Client: The target is a PARP catalytic domain-containing protein from Rhizophagus, possibly just one domain of it. Where does my 77-residue minibinder sit on it?

Target sequence: MATLTYLKSTDTEYTSISTQFMSGLSHARIHSIIKIDMPSDIANRHETFKSSQAALRLYHGTKHCCDITKISDFSKLCQNSGCGVCGIIRYGPRLSNGYVWFGPCSSISDGYTGARPVGIMDPSIQVLRAIFVMDVVSATGSHGAYIVPNGEAALPRFLIIYSY

Starting binder: GIAEALEKGLDFIMKALEEGKFDKEKFKSEDVDEEDIEEGLEEIEENKNMSPDELIDLLIKKQPQILPILAAAAASQ

In silico complex, binder last:
């Protein structure tokens, strides 16, 4: 069961993550940054896969089906299989057409984000987007796109909820 | 590598579009829906006179959600 912690704007981690995120999306408005501590079984498989390799910190954008402002703990994750946000927090990164896709810059991964509501959603919530910050090993890249063929290569560390 | 896969997939998609035979249902996924695919295909069509490298750079910047589709198209051959 993952642990979710909302960072305060005074936390050093908040400042570090927000500064890097904003360098790629200077016009975005950050609503919250959530620190993710993945379940130990998932984290251990990642650490075993990582071995002695250095990790890159990369962005992963995905669609969401729910009101992502309500994700306060694991019990609040939605059950929709189409929700990338809740799915990744539950199970870790998933393959899309054979790979997990990353951007080194937030502007690239922003193109994968957006609300995909399963019902009526308040317009003020529907404009929200979500992007993960993950530690990734063995990524191969070209033209500013990075991939891994195995979800264990990437471990979610933060989720940024934002809008324009 | 990934660069060759993206170029191969782009060539496949451009040929399929020219022939009117691109099957969006085959390439949909939980992360890339029909609307995402349509936006990417429109960008490709509008810029089909660019070199493959230039078009891939453009897609990465403007329509990155099409990249998994390019890779899948390449693998389907």

Consultant: The site includes the target's hydrophobic Trp101, Ile108, Tyr112 and Ile147, and loops bearing polar Ser96, Asn97 and His143 and positively charged Lys63, Arg94 and Arg116. All structures and outcomes here are computed, and none is confirmed by experiment. Each step is compared with the working design, meaning the best variant so far.

Client: Is the D36N version a better binder than the starting design?

Consultant: No, it is predicted to be poorer. Asp36, in the binder's second helix, forms a salt bridge with the target's Lys63. Asparagine is similar in size but neutral, so the lost charge is the likely cause, though the variant cannot be placed reliably enough to read its contacts.

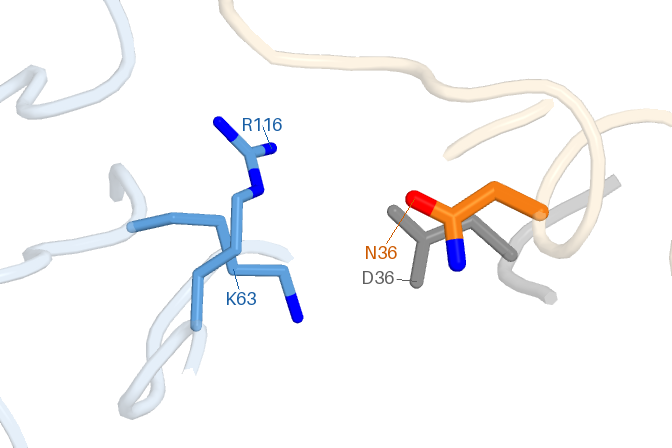
D36N with the target's Lys63 and Arg116, showing the old side chain in gray, the new one in orange and target residues in blue. Only one of the repeated predictions is pictured each time, with dashes for its possible hydrogen bonds; some don't hold up in repeat predictions, and the text doesn't count them.

Client: Does the E30T variant lose affinity?

Consultant: No, predicted affinity is about the same. The binder's loop residue Glu30 makes a salt bridge with the target's Arg94 and a backbone hydrogen bond to its Arg116. Threonine keeps no consistent contact, so those interactions seem dispensable. With no gain, Glu30 stays.

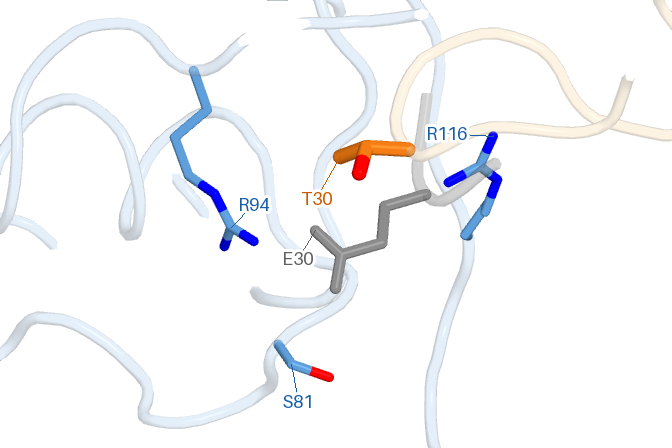
E30T with the target's Ser81, Arg94 and Arg116.

Client: Does I2L tend to improve or spoil binding?

Consultant: It tends to improve predicted binding, and Leu2 enters the working design. Both residues, in the binder's first helix, rest against the target's Gly141, Ser142 and Ile147. The contacts don't explain the gain, though leucine's different branching may fit that surface better.

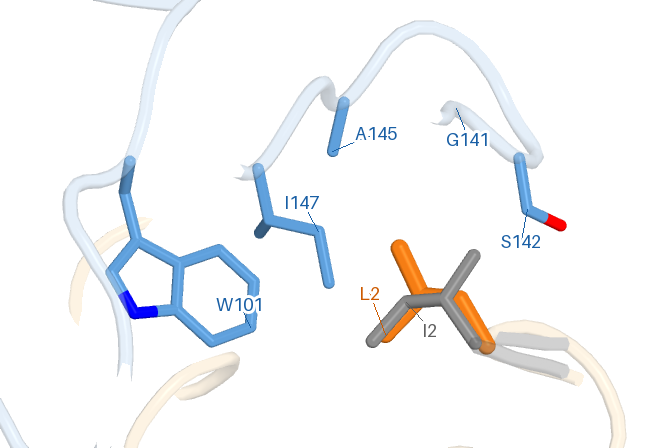
I2L with the target's Trp101, Gly141, Ser142 and Ile147.

Client: Does S29D make it bind better?

Consultant: Yes, computed binding goes up, and the mutation is kept. Ser29 in the binder's loop hydrogen-bonds to the target's Ser96. Aspartate retains that bond, packs against the same serine and adds a hydrogen bond to the target's Asn97 backbone, which may seat the loop better. The binder's Leu2 and Glu30 also reach the target's Ala145 and Ser81, respectively.

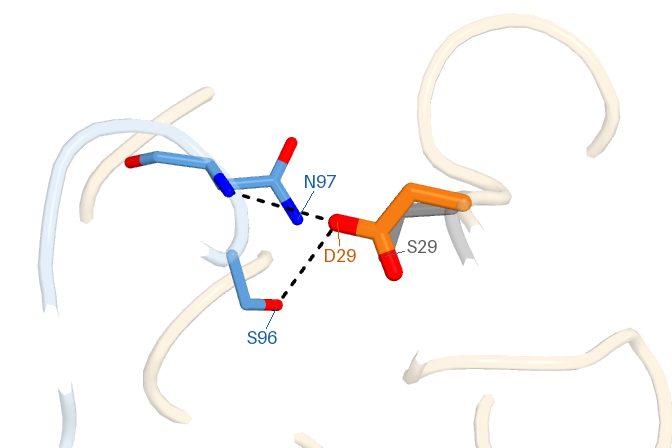
S29D with the target's Ser96 and Asn97.

Client: Would I60V tighten or loosen the grip?

Consultant: It is expected to tighten it, so Val60 is carried forward. Ile60, in the binder's third helix, lies against the target's Ile108 and His143. Valine touches both and also the target's Gly144, suggesting that a smaller hydrophobic side chain lets that loop sit closer. The binder's Leu2 gives up its contact with the target's Ala145.

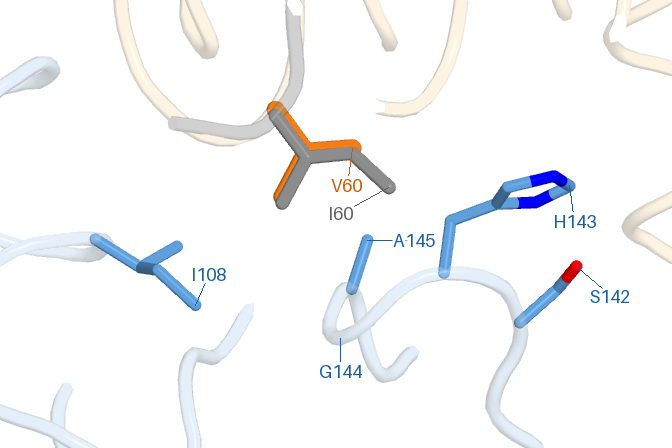
I60V with the target's Ile108, His143 and Gly144.

Client: For L2A, which way does binding move, if at all?

Consultant: Sharply downward in the prediction, so Leu2 stays. Leucine spans the target's Gly141, Ser142 and Ile147, while alanine reaches only Ile147. The position appears to need enough hydrophobic bulk to cover these strand residues.

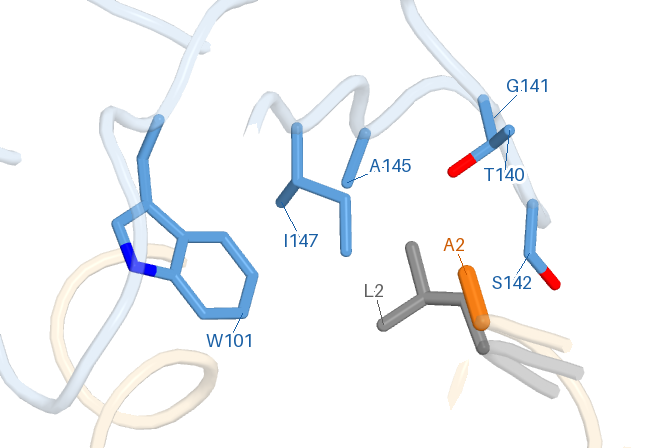
L2A with the target's Gly141, Ser142 and Ile147.

Client: Is the F27Y version a better binder than the working design?

Consultant: No, they are predicted to be on par, and Phe27 remains. This binder loop residue only grazes the target's Asn97. Tyrosine hydrogen-bonds to that asparagine, but through its backbone, so the added hydroxyl has no evident role. Meanwhile the binder's Pro68 loses contact with the target's Tyr112.

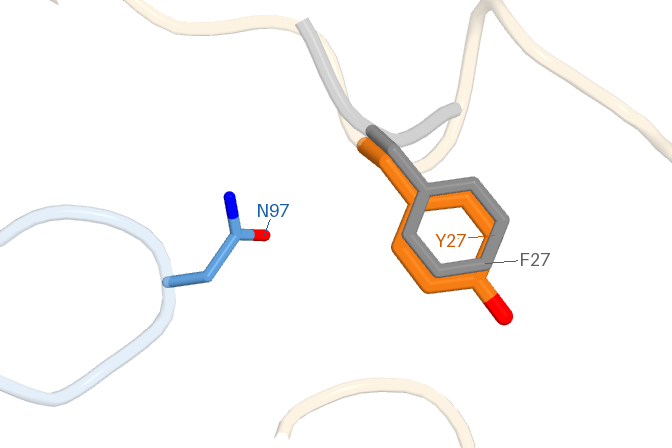
F27Y with the target's Asn97.

Client: Does D33Y cost any affinity?

Consultant: No, modelled affinity is roughly preserved. Asp33 in the binder's loop forms a salt bridge with the target's Arg116, whereas tyrosine hydrogen-bonds to that arginine and lies against it. One kind of interaction seems to compensate for the other. The working design keeps Asp33.

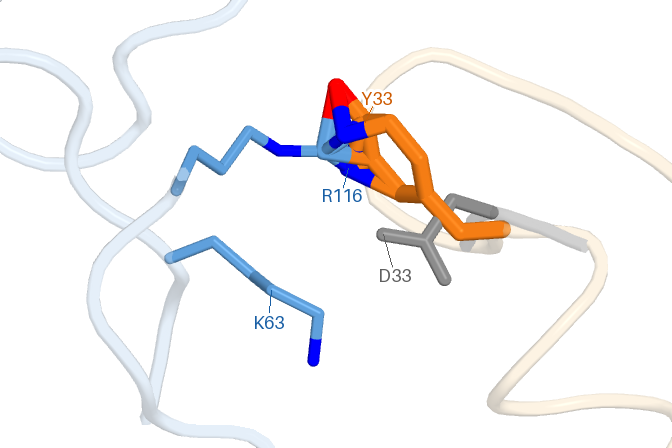
D33Y with the target's Lys63 and Arg116.

Client: Is A72G likely to improve binding or spoil it?

Consultant: It is predicted to improve it, and Gly72 joins the working design. Ala72, in the binder's fourth helix, presses on the target's Asn97, which glycine hardly meets. The binder's Leu2 gains contact with the target's Trp101, while its Asp29 loses the bond to the target's Asn97 backbone and its Glu30 loses the salt bridge. Removing the methyl group may let the binder settle differently, but the contacts give no clear explanation.

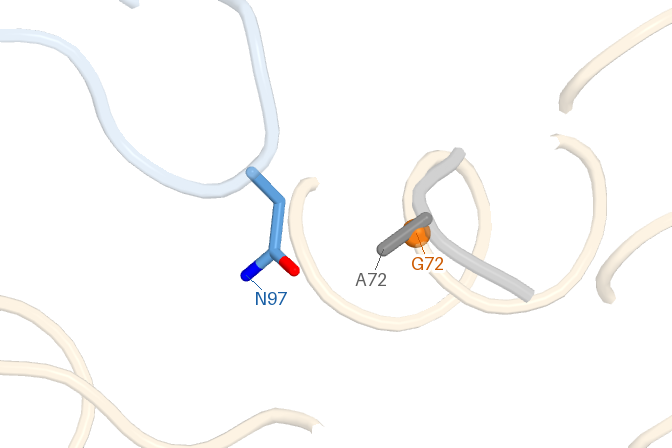
A72G with the target's Asn97.

Client: Does D29F make the binder hold the target better?

Consultant: No, it is computed to bind far worse, so Asp29 stays. Phenylalanine leans on the target's Asn97 but gives up the hydrogen bond to its Ser96, which both serine and aspartate make. That loss probably matters, although contacts shift elsewhere too: the binder's Val60 leaves the target's Gly144, and its Glu30 regains the salt bridge.

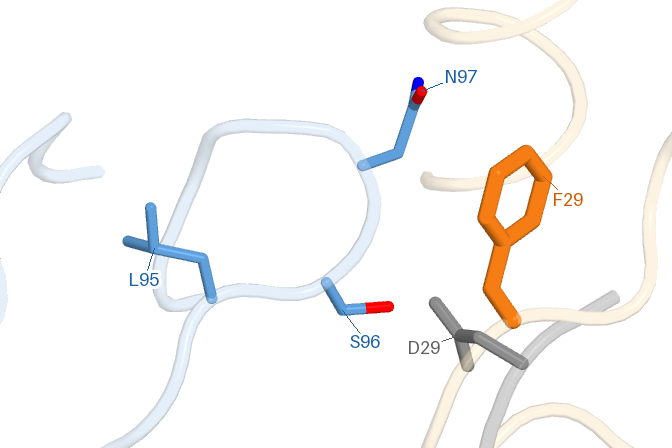
D29F with the target's Leu95, Ser96 and Asn97.

Client: Would the grip be tighter or looser with L67F?

Consultant: Looser, by prediction, and Leu67 is retained. In the binder's fourth helix, it rests on the target's Trp101. Phenylalanine keeps that contact and reaches the target's Ala145, but the binder's Leu2 comes off the tryptophan. The larger ring may crowd a surface that the leucines share.

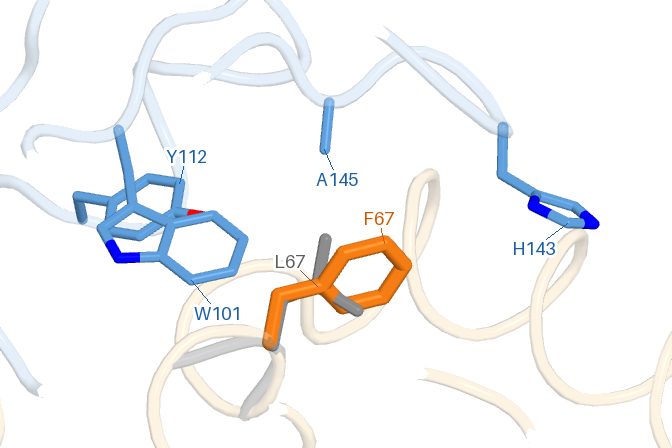
L67F with the target's Trp101, Tyr112, His143 and Ala145.

Client: What is the direction of any change with P68Y?

Consultant: Steeply downward for modelled binding, so Pro68 stays in the binder's fourth helix. Both residues touch the target's Ser96, Trp101 and Tyr112. With tyrosine, however, the binder's Leu2 leaves the target's Trp101, and its Val60 leaves the target's His143 and Gly144. New contacts form elsewhere, suggesting that the bulky ring, or the loss of proline's rigidity, shifts the binder into a poorer fit.

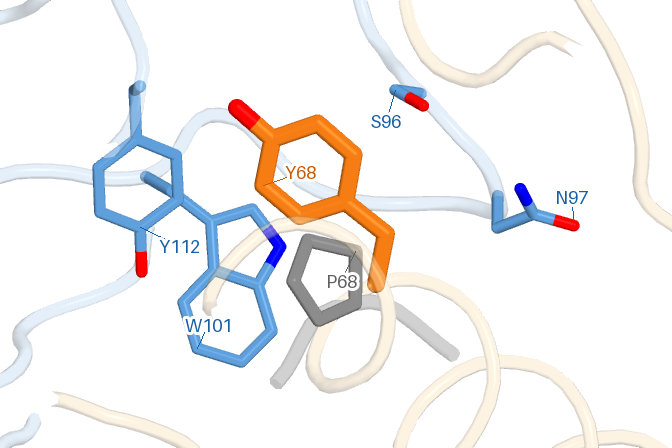
P68Y with the target's Ser96, Trp101 and Tyr112.

Client: Does F27H give a better binder than the working design?

Consultant: No, the prediction is a poorer one, and Phe27 stays. In the current working design its backbone hydrogen-bonds to the target's Asn97. Histidine merely brushes that residue, and the binder's Asp29 no longer packs against the target's Ser96, though other polar contacts appear. Since tyrosine is tolerated, a larger, less polar ring may support this loop better.

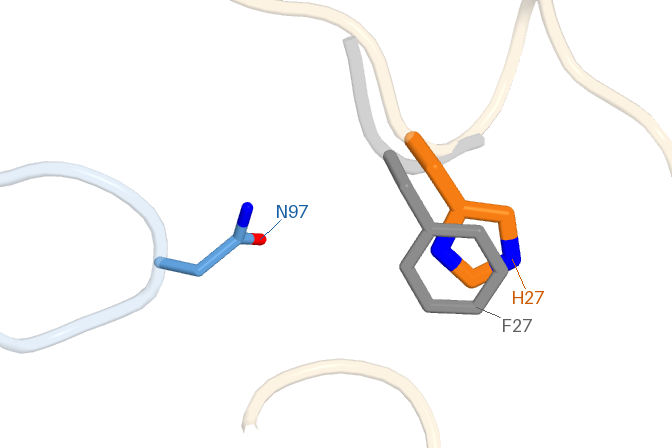
F27H with the target's Asn97.

Client: Does the L6N variant lose affinity?

Consultant: Yes, a large loss is predicted, so Leu6 is kept. It sits in the binder's first helix and only skims the target's Trp101 and His143, which hardly explains such a drop. The asparagine variant has no dependable placement on the target. Perhaps leucine supports the binder's own hydrophobic packing, which a polar amide would disturb.

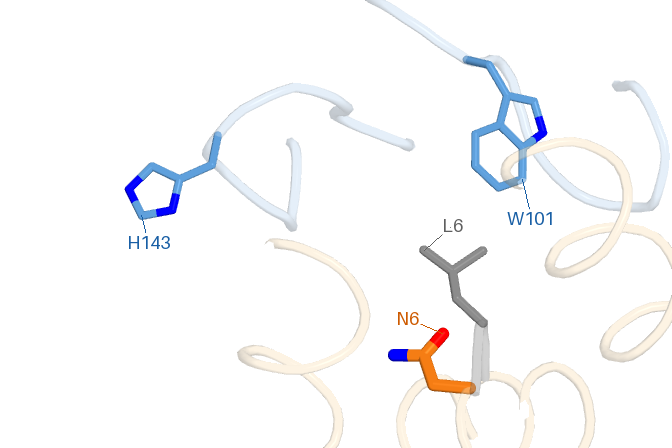
L6N with the target's Trp101 and His143.

Client: Does I56L tend to help or harm binding?

Consultant: It seems to do neither in the prediction, and Ile56 remains. Either side chain, in the binder's third helix, lies against the target's His143, so branching seems unimportant here. The binder's Leu2 loses the target's Trp101 and its Asp33 loses the salt bridge, at no evident net cost.

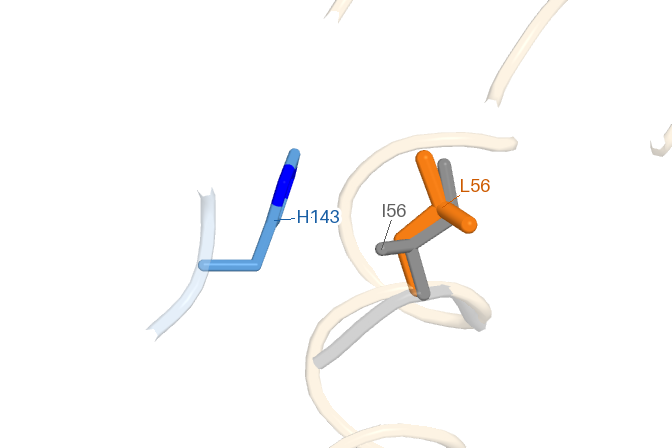
I56L with the target's His143.

Client: Does V60K make it bind better?

Consultant: No, it is expected to bind far worse, so Val60 stays. Lysine keeps contact with the target's His143, reaches its Ala145 and hydrogen-bonds to its Ser142 backbone, but abandons its Ile108 and Gly144. The binder's Asp53 and Ile56 also lose hold of that histidine. A long, charged side chain probably fits badly where compact valine outdoes even isoleucine.

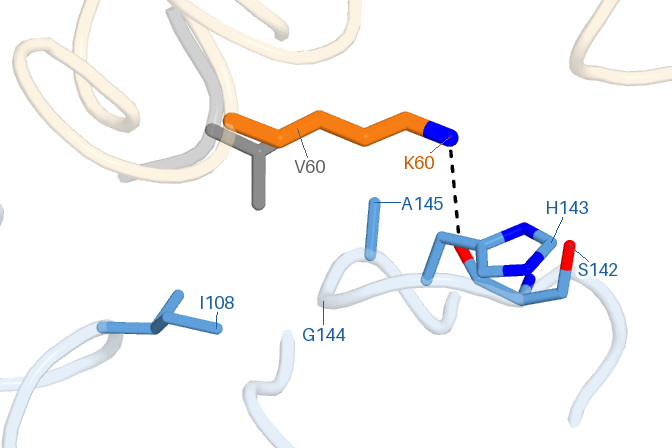
V60K with the target's Ile108, Ser142, His143, Gly144 and Ala145.

Client: Which design is best overall?

Consultant: The I2L/S29D/I60V/A72G variant, which ranks far above the start in predicted binding and has a confidently modelled interface.

Its sequence is: GLAEALEKGLDFIMKALEEGKFDKEKFKDEDVDEEDIEEGLEEIEENKNMSPDELIDLLVKKQPQILPILAGAAASQ

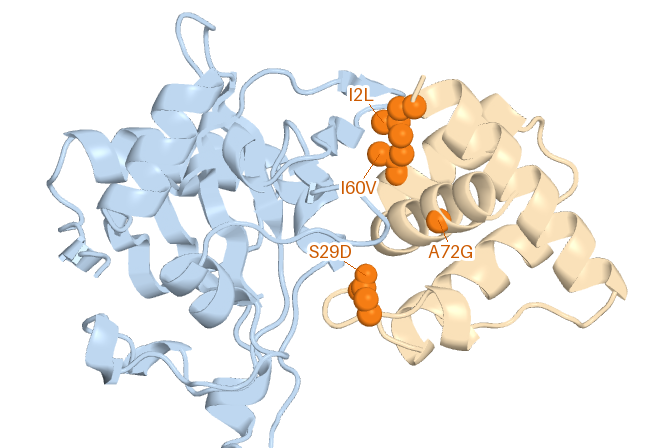
The whole final complex, with the target in pale blue, the binder in pale orange and side chains that differ from the start as orange spheres.

Client: What does this target want from a binder?

Consultant: The predictions favor closely sized hydrophobic side chains. The binder's Leu2 covers the target's Trp101, Gly141, Ser142 and Ile147, and its Val60 fits against the target's Ile108, His143 and Gly144. The binder's Leu67, Pro68 and Ala71 gather on the target's Trp101, while its Pro64 meets the target helix bearing Tyr112, although no step tests positions 64 or 71. Leucine at binder position 6 and glycine at 72 are favored despite little direct contact.

Along the target's polar loops, the predictions favor aspartate at binder position 29, facing the target's Ser96, and at 36, facing its Lys63. There is more freedom elsewhere: binder position 27 takes phenylalanine or tyrosine, 30 glutamate or threonine, 33 aspartate or tyrosine, and 56 isoleucine or leucine.

They disfavor aromatic rings at binder positions 29, 67 and 68, alanine at 2, asparagine at 6 or 36, histidine at 27 and lysine at 60.